The target is a response regulator aspartate phosphatase from Bacillus proteolyticus, possibly a single domain of the full protein.

Its sequence is: MKRERIERGINICKQLGIEEYLHHFRILQALNDNVVASKLEIIILEGIEYFEKQEISEYTKEYQEQLAHKYFEEKNYLKSCEYFELSRKKNIFKKGDLNEETPS

The starting binder is a 72-residue minibinder with three helices: MSEALAAFLERMGMTEEEVRALFRERRERQQRRLVRRMKDTPEREIEKAGGEPDEEVKLIVELYRLMAEILQ

Structure prediction before any mutation:
Amino acid sequence: MKRERIERGINICKQLGIEEYLHHFRILQALNDNVVASKLEIIILEGIEYFEKQEISEYTKEYQEQLAHKYFEEKNYLKSCEYFELSRKKNIFKKGDLNEETPS
Amino acid sequence: MSEALAAFLERMGMTEEEVRALFRERRERQQRRLVRRMKDTPEREIEKAGGEPDEEVKLIVELYRLMAEILQ
Repeated sequence: MKRERIERGINICKQLGIEEYLHHFRILQALNDNVVASKLEIIILEGIEYFEKQEISEYTKEYQEQLAHKYFEEKNYLKSCEYFELSRKKNIFKKGDLNEETPS
Repeated sequence: MSEALAAFLERMGMTEEEVRALFRERRERQQRRLVRRMKDTPEREIEKAGGEPDEEVKLIVELYRLMAEILQ
């Protein structure tokens, strides 16, 4: 069953310390559990935070598209549009500030 | 049709049916791409380790198999 396979994948990632794939499996877990878009958003944004820090921008676009799709399915077209537009932006040379106190 | 949906469709220049097909196609493409990347990981880990770690490599191969099975 998918649930058990996803849990096994999470455990292997933890055992091996493979944080990149751990985020992928946790997102798969949320998708397989059919969690609401707002919960999926939290999980995906945690992964995006990691991927951006590692400069793996391709995953960011793909997961933003998944969020756009999930919100579209829930008929939240405003958030669907926001994430779809984010996924179409060219990833830029410049940083996403994750843990920043605002400079003024 | 809600105003937000109408605005979305107008920006896309697409019908709602075309948007649904687009999302489905992109989800499938993303899944195939992710499976491909996980398949390549065992090869990289073997190369890094000089082809030695049987248990670690076995677990990495299992991750690939799990991902492929999950996405099917």

The site is mostly helical. At one end, the target's Phe72, Tyr77, Cys81 and Phe84 form a largely aromatic patch facing the binder's first and second helices. The second helix continues along a more polar stretch containing the target's Glu58, Glu62, Glu65 and Gln66. The third helix lies on the target's hydrophobic Ile12, Leu16, Phe25 and Leu28, bordered by Arg5 and Arg8.

All structures and binding effects here are model predictions, and experiments might show something different. Each candidate is made from the working design, the best so far, and compared with it.

What happens with L59N+L71K, in the binder's third helix? The candidate is expected to be a much weaker binder. Binder Leu59 had rested on the target's Ile12 and Leu16, while Leu71 only grazed target Leu28. No reliable bound arrangement emerges for the candidate, so its contacts cannot be described. Putting polar side chains against hydrophobic ones is a plausible cause, though either replacement could be responsible.

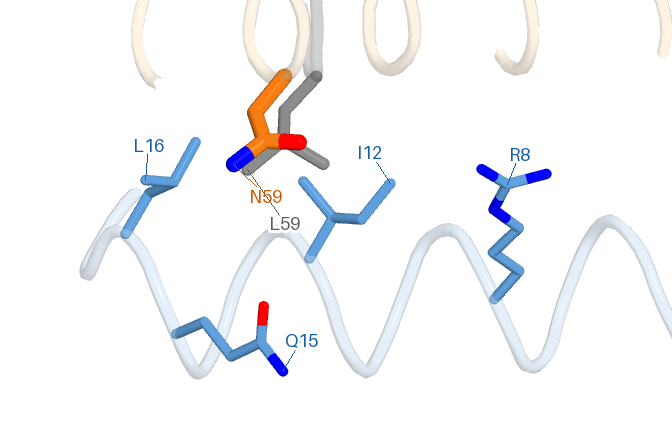
L59N near the target's Arg8, Ile12, Gln15 and Leu16, with the old side chain gray, the new one orange and target residues blue. The close-ups each come from a single predicted structure, whose polar contacts are dashed; the description keeps to bonds found in a majority of the models.

How does M12V+L22F, in the first and second helices, fare? It is predicted to boost binding. Both binder positions touch the target's Phe84 before and after, and the new Phe22 also reaches target Glu65. Binder Met14 joins in against Phe84, while binder Arg37 loses contact with target Tyr59. A compact valine beside a broad aromatic ring may enclose Phe84 more snugly. Both replacements enter the working design.

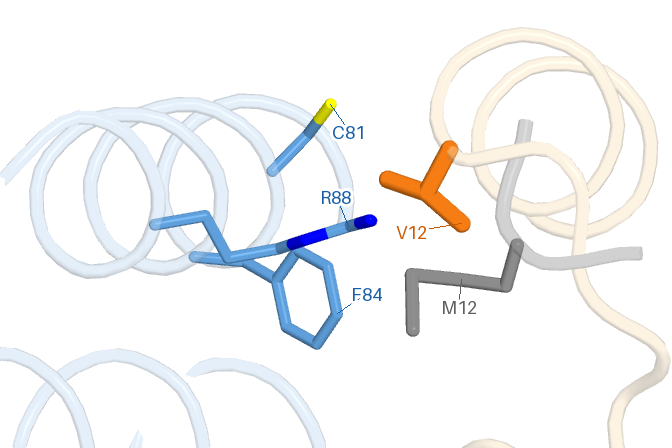
M12V beside the target's Cys81, Phe84 and Arg88.

What about Q30K+E62D? This pair is predicted to be deleterious. In the second helix, Lys30 still lies against the target's Glu62 but lacks the hydrogen bond that glutamine made to target Gln66. In the third, the binder's own Glu62 had formed a salt bridge with target Arg8 and touched Ile12, whereas Asp62 makes no lasting contact. Aspartate keeps the charge but is one carbon shorter, so it probably lacks the reach.

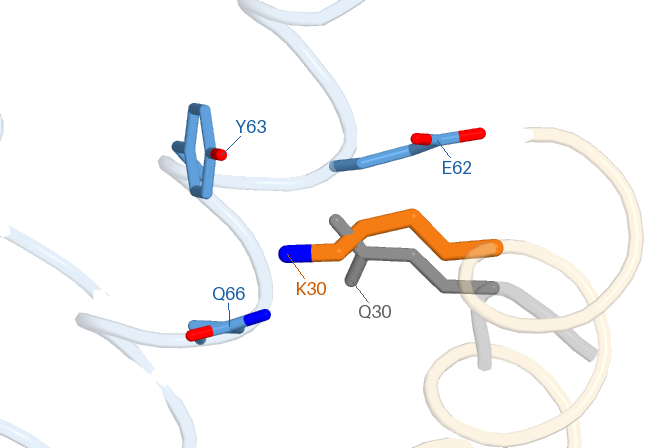
Q30K among the target's Glu62, Tyr63 and Gln66.

Does L34I, in the second helix, make a difference? It is predicted to be neutral. Leu34 has no consistent target contact in the working design, and Ile34 settles against the target's His24. The two side chains are equal in size and similarly hydrophobic, which may be why the added contact counts for little. Leucine stays.

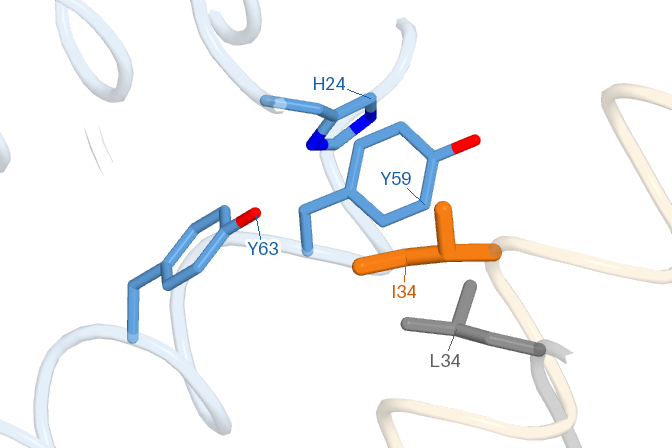
L34I near the target's His24, Tyr59 and Tyr63.

What follows from F22L+R26Q+L59Y? The modelled interface deteriorates. Binder Leu22 keeps the target's Phe84 but no longer reaches Glu65. Gln26 still touches Glu65 but cannot form arginine's salt bridge, although it also removes a positive charge close to target Lys61. Tyr59 in the binder covers target Ile12 and Leu16, as leucine did. The losses around Glu65 offer a reasonable explanation, but a poor fit of the bulkier tyrosine cannot be excluded.

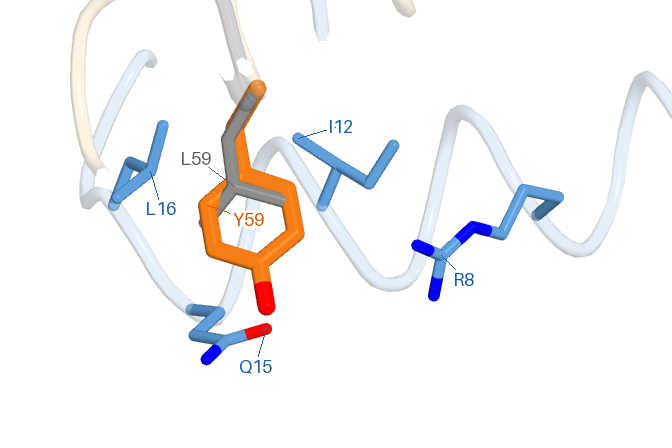
L59Y beside the target's Arg8, Ile12, Gln15 and Leu16.

How does the binder respond to A4R+F23L? The combination is predicted to be severely damaging, and it yields no trustworthy model of the complex. Binder Ala4 had sat against the target's Tyr77, and Phe23 had spanned target Ala68, His69, Phe72 and Phe84. Leucine may be too small to fill the space the ring occupied, or arginine may crowd Tyr77.

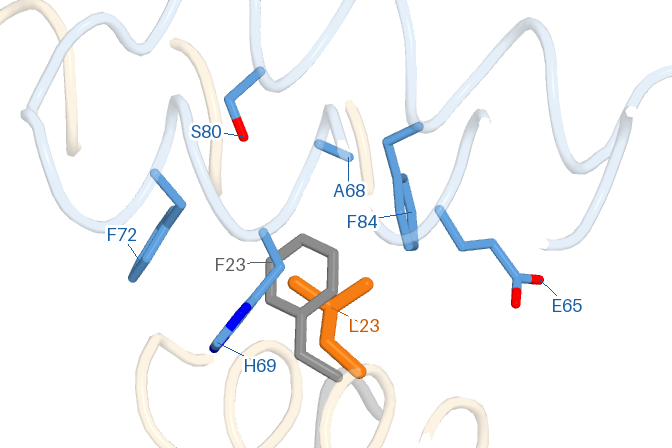
F23L among the target's Ala68, His69, Phe72 and Phe84.

What does R26K+L63A do? It is predicted to diminish binding. Binder Lys26 touches the target's Glu65 without the salt bridge, so keeping the charge does not guarantee keeping the pairing. In the third helix, Leu63 had contacted target Gly9, Ile12, Cys13, Tyr21 and Phe25, and alanine retains only Ile12. Binder Arg27 also loses its hydrogen bond to target His69. With these changes arriving together, the cost cannot be assigned to either position.

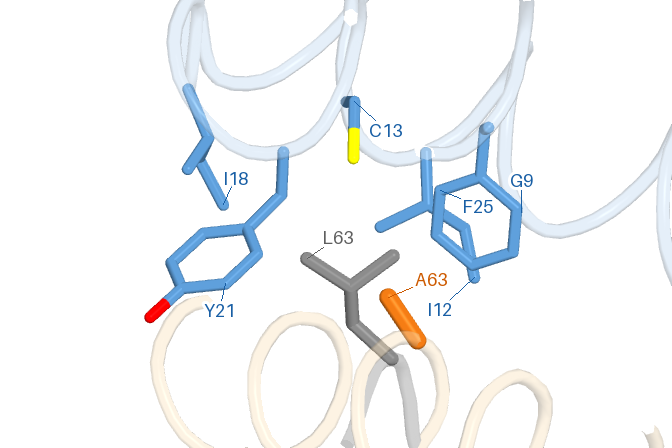
L63A facing the target's Gly9, Ile12, Cys13, Tyr21 and Phe25.

Where does F23D+Q30H lead? The result is expected to be a weaker binder. Binder Asp23 touches only the target's His69, giving up Ala68, Phe72 and Phe84. His30 lies against target Tyr59 and Glu62 but loses the hydrogen bond to Gln66, and binder Arg27 loses its own to His69. A small, charged side chain is probably a poor substitute for a ring in an aromatic pocket, though histidine may share the blame.

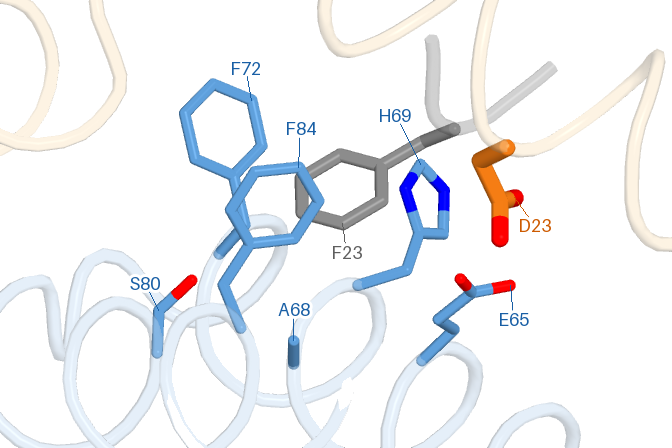
F23D among the target's Ala68, His69, Phe72 and Phe84.

What is the effect of F8I, in the first helix? This single replacement is predicted to be deleterious. Binder Phe8 had touched the target's Phe72, Tyr77, Ser80 and Cys81, while isoleucine keeps only Tyr77 and Cys81. Binder Met14 and Phe23 also lose contact with target Phe84. Isoleucine is still hydrophobic, so the ring's size and flat shape seem to matter, perhaps also for holding its neighbors in place.

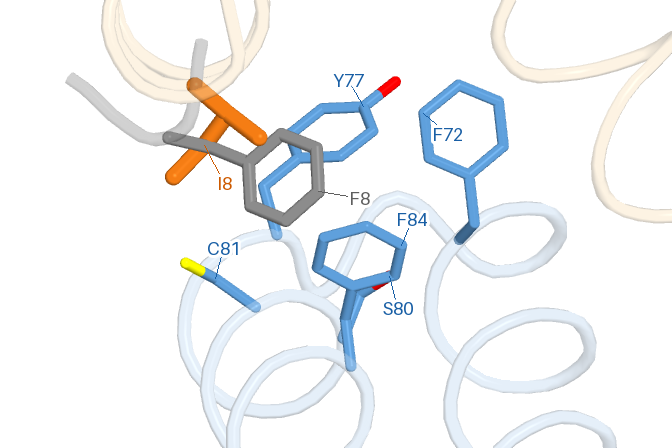
F8I beside the target's Phe72, Tyr77, Ser80, Cys81 and Phe84.

And Q30L? Here the modelled interface improves. Binder Leu30 gives up the hydrogen bond to the target's Gln66 but nestles against Glu62, Tyr63 and Gln66. Binder Arg27 now hydrogen-bonds to Gln66, and Arg33 lies closer along target Glu62, although Arg37 loses its polar links to target Glu58 and Tyr59. Even a polar surface offers aromatic rings and carbon stems, and leucine probably suits these while a neighbor satisfies the polar tip of Gln66. Q30L is carried forward.

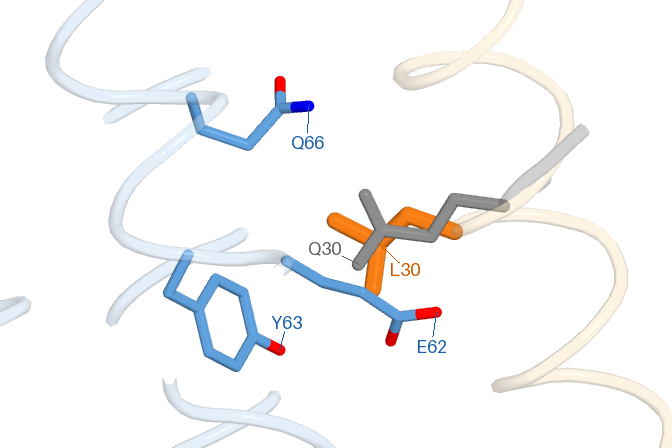
Q30L among the target's Glu62, Tyr63 and Gln66.

What happens when the binder takes E62Q? The replacement is predicted to be tolerated, with no clear gain or loss. Glutamine forfeits the salt bridge to the target's Arg8 but stays against Ile12. Set beside the earlier aspartate, which lost both, this suggests that length may matter more than charge here, though that candidate also carried Q30K. Glutamate is retained.

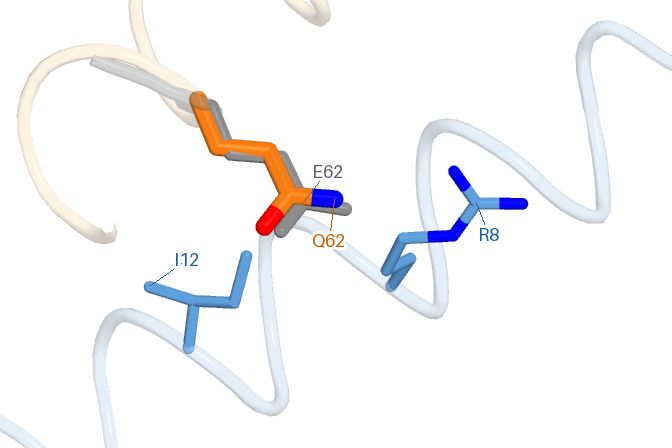
E62Q beside the target's Arg8 and Ile12.

How does S2M+R27K compare? Predicted binding is essentially unchanged. Binder Ser2, in a loop, only brushed the target's Tyr77, and methionine finds no stable partner. Arg27 had hydrogen-bonded to target Gln66 and His69, whereas lysine scarcely reaches Gln66. Those bonds may be worth little because water can satisfy the same groups. Neither replacement is kept.

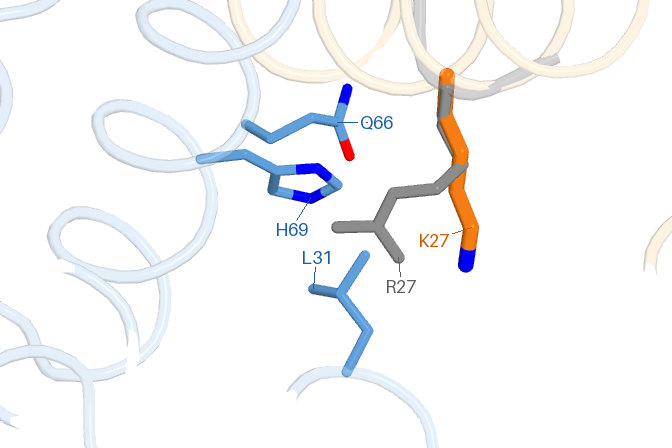
R27K near the target's Leu31, Gln66 and His69.

What comes of R37N, further along the second helix? It is predicted to be neutral. Binder Arg37, here in a salt bridge with the target's Glu20, gives way to an asparagine that hydrogen-bonds to target Tyr59, and binder Met38 loses contact with target Phe25. Arg37 switches partners from one model to another, which suggests that no single pairing is essential. The working design keeps arginine.

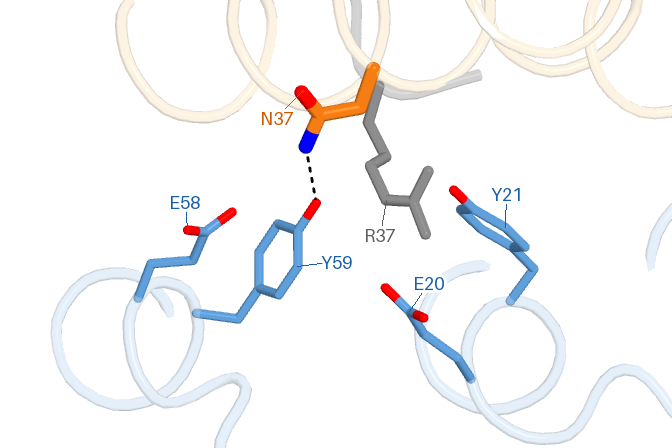
R37N among the target's Glu20, Tyr21, Glu58 and Tyr59.

What does L34I+L63A bring? The pair is predicted to be advantageous, and it joins the working design. Binder Ile34 touches the target's His24, as leucine does at this stage, and Ala63 again keeps only target Ile12. Binder Leu30 and Arg37 gain contact with target Tyr59, and Arg37 also packs against Glu20, while Met38 and Ile70 lose target Phe25.

These contacts do not readily explain the gain. L34I was neutral alone and L63A was part of a losing pair, but both were tried before Leu30 arrived. A smaller residue at 63 might let the helices settle differently in this setting, and the earlier loss may have owed more to R26K.

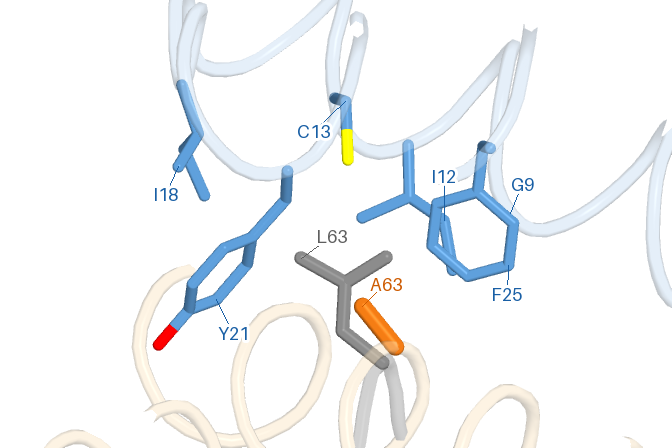
L63A facing the target's Gly9, Ile12, Cys13, Tyr21 and Phe25.

What results from Q31E+T41D+P42A, all in the second helix? This candidate is expected to be a much stronger binder. Binder Asp41 preserves threonine's hydrogen bond to the target's Tyr21 and also packs against it. Positions 31 and 42 have no sustained target contact before or after. Binder Arg26 is no longer close to the like charge of target Arg88, while Arg37 packs less against target Glu20 and Tyr59.

Such modest shifts hardly account for so large an effect. Alanine may steady the helix, since proline lacks a backbone hydrogen-bond donor, but no replacement was tested separately. All three are carried forward.

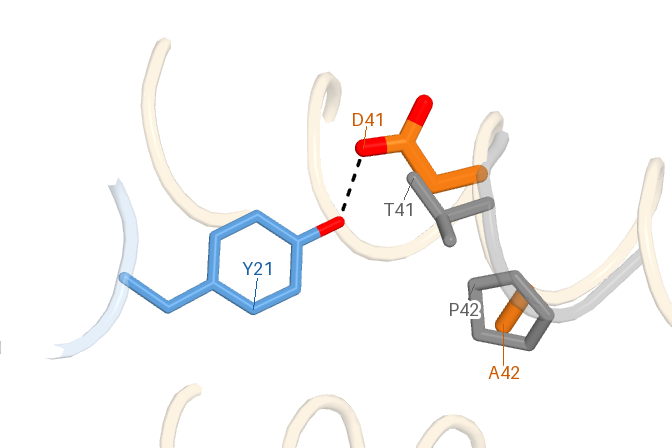
T41D+P42A near the target's Tyr21.

How does R20D+I34E turn out? It is predicted to diminish binding sharply. Binder Arg20 had lain against the target's Phe72, which the short aspartate hardly touches. Glu34 leaves target His24 for Tyr59. Binder Leu30 loses target Tyr59 and Tyr63, and Arg33 loses Glu58, despite new contacts from binder Arg37 and Tyr64. Both replacements put a carboxylate where a larger nonpolar surface met a ring, and the added negative charge may also be unwelcome along this acidic face of the target.

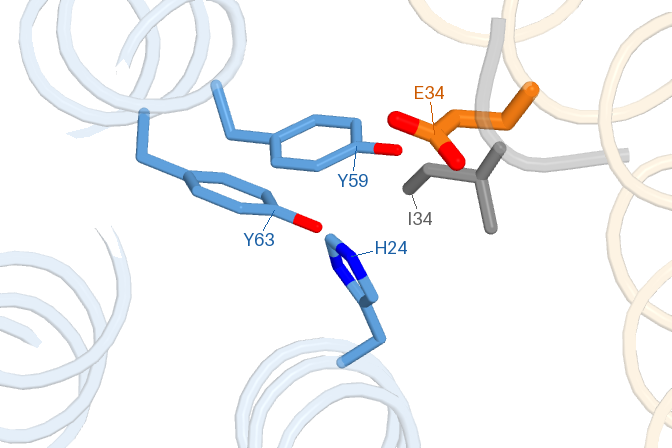
I34E near the target's His24, Tyr59 and Tyr63.

The best design overall is therefore the one completed by Q31E+T41D+P42A. It carries M12V+L22F+Q30L+Q31E+L34I+T41D+P42A+L63A, has a confidently modelled interface, and is expected to be a much stronger binder than the starting design.

Its sequence is: MSEALAAFLERVGMTEEEVRAFFRERRERLERRIVRRMKDDAEREIEKAGGEPDEEVKLIVEAYRLMAEILQ

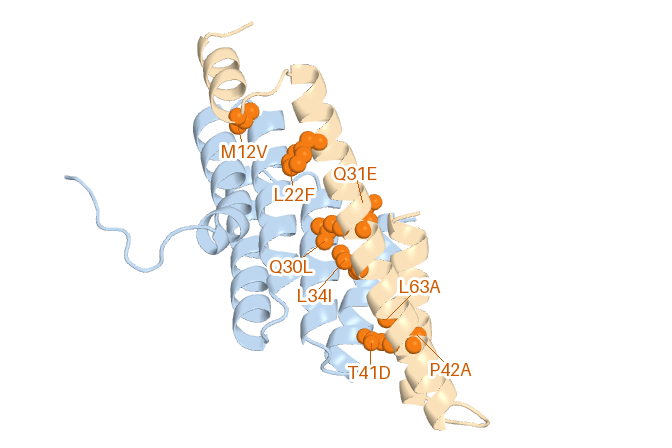
The whole final complex, with the target pale blue, the binder pale orange and the side chains that differ from the start as orange spheres.

For this target, the predictions favor aromatic side chains against the patch around its Phe72 and Phe84. The evidence is clearest for binder Phe8, while Phe23 and the pairing of Val12 with Phe22 are supported by combined replacements. Along the binder's second helix, they favor leucine at 30 against target Tyr63, a hydrophobic residue at 34 by His24, and arginines at 20 and 26 for Phe72 and Glu65. Asp41 by target Tyr21, together with Glu31 and Ala42, is favored as a set. Positions 27 and 37 appear more forgiving.

On the binder's third helix, the models favor keeping Leu59 over the target's Ile12 and Leu16, and a side chain at 62 long enough to reach Ile12, whether charged or not. Alanine at 63 is favored in company with Leu30 and Ile34. The changes to avoid, mostly judged in combination, are shrinking the rings at 8 and 23, making 59 and 71 polar, and placing acids at 20, 23 or 34.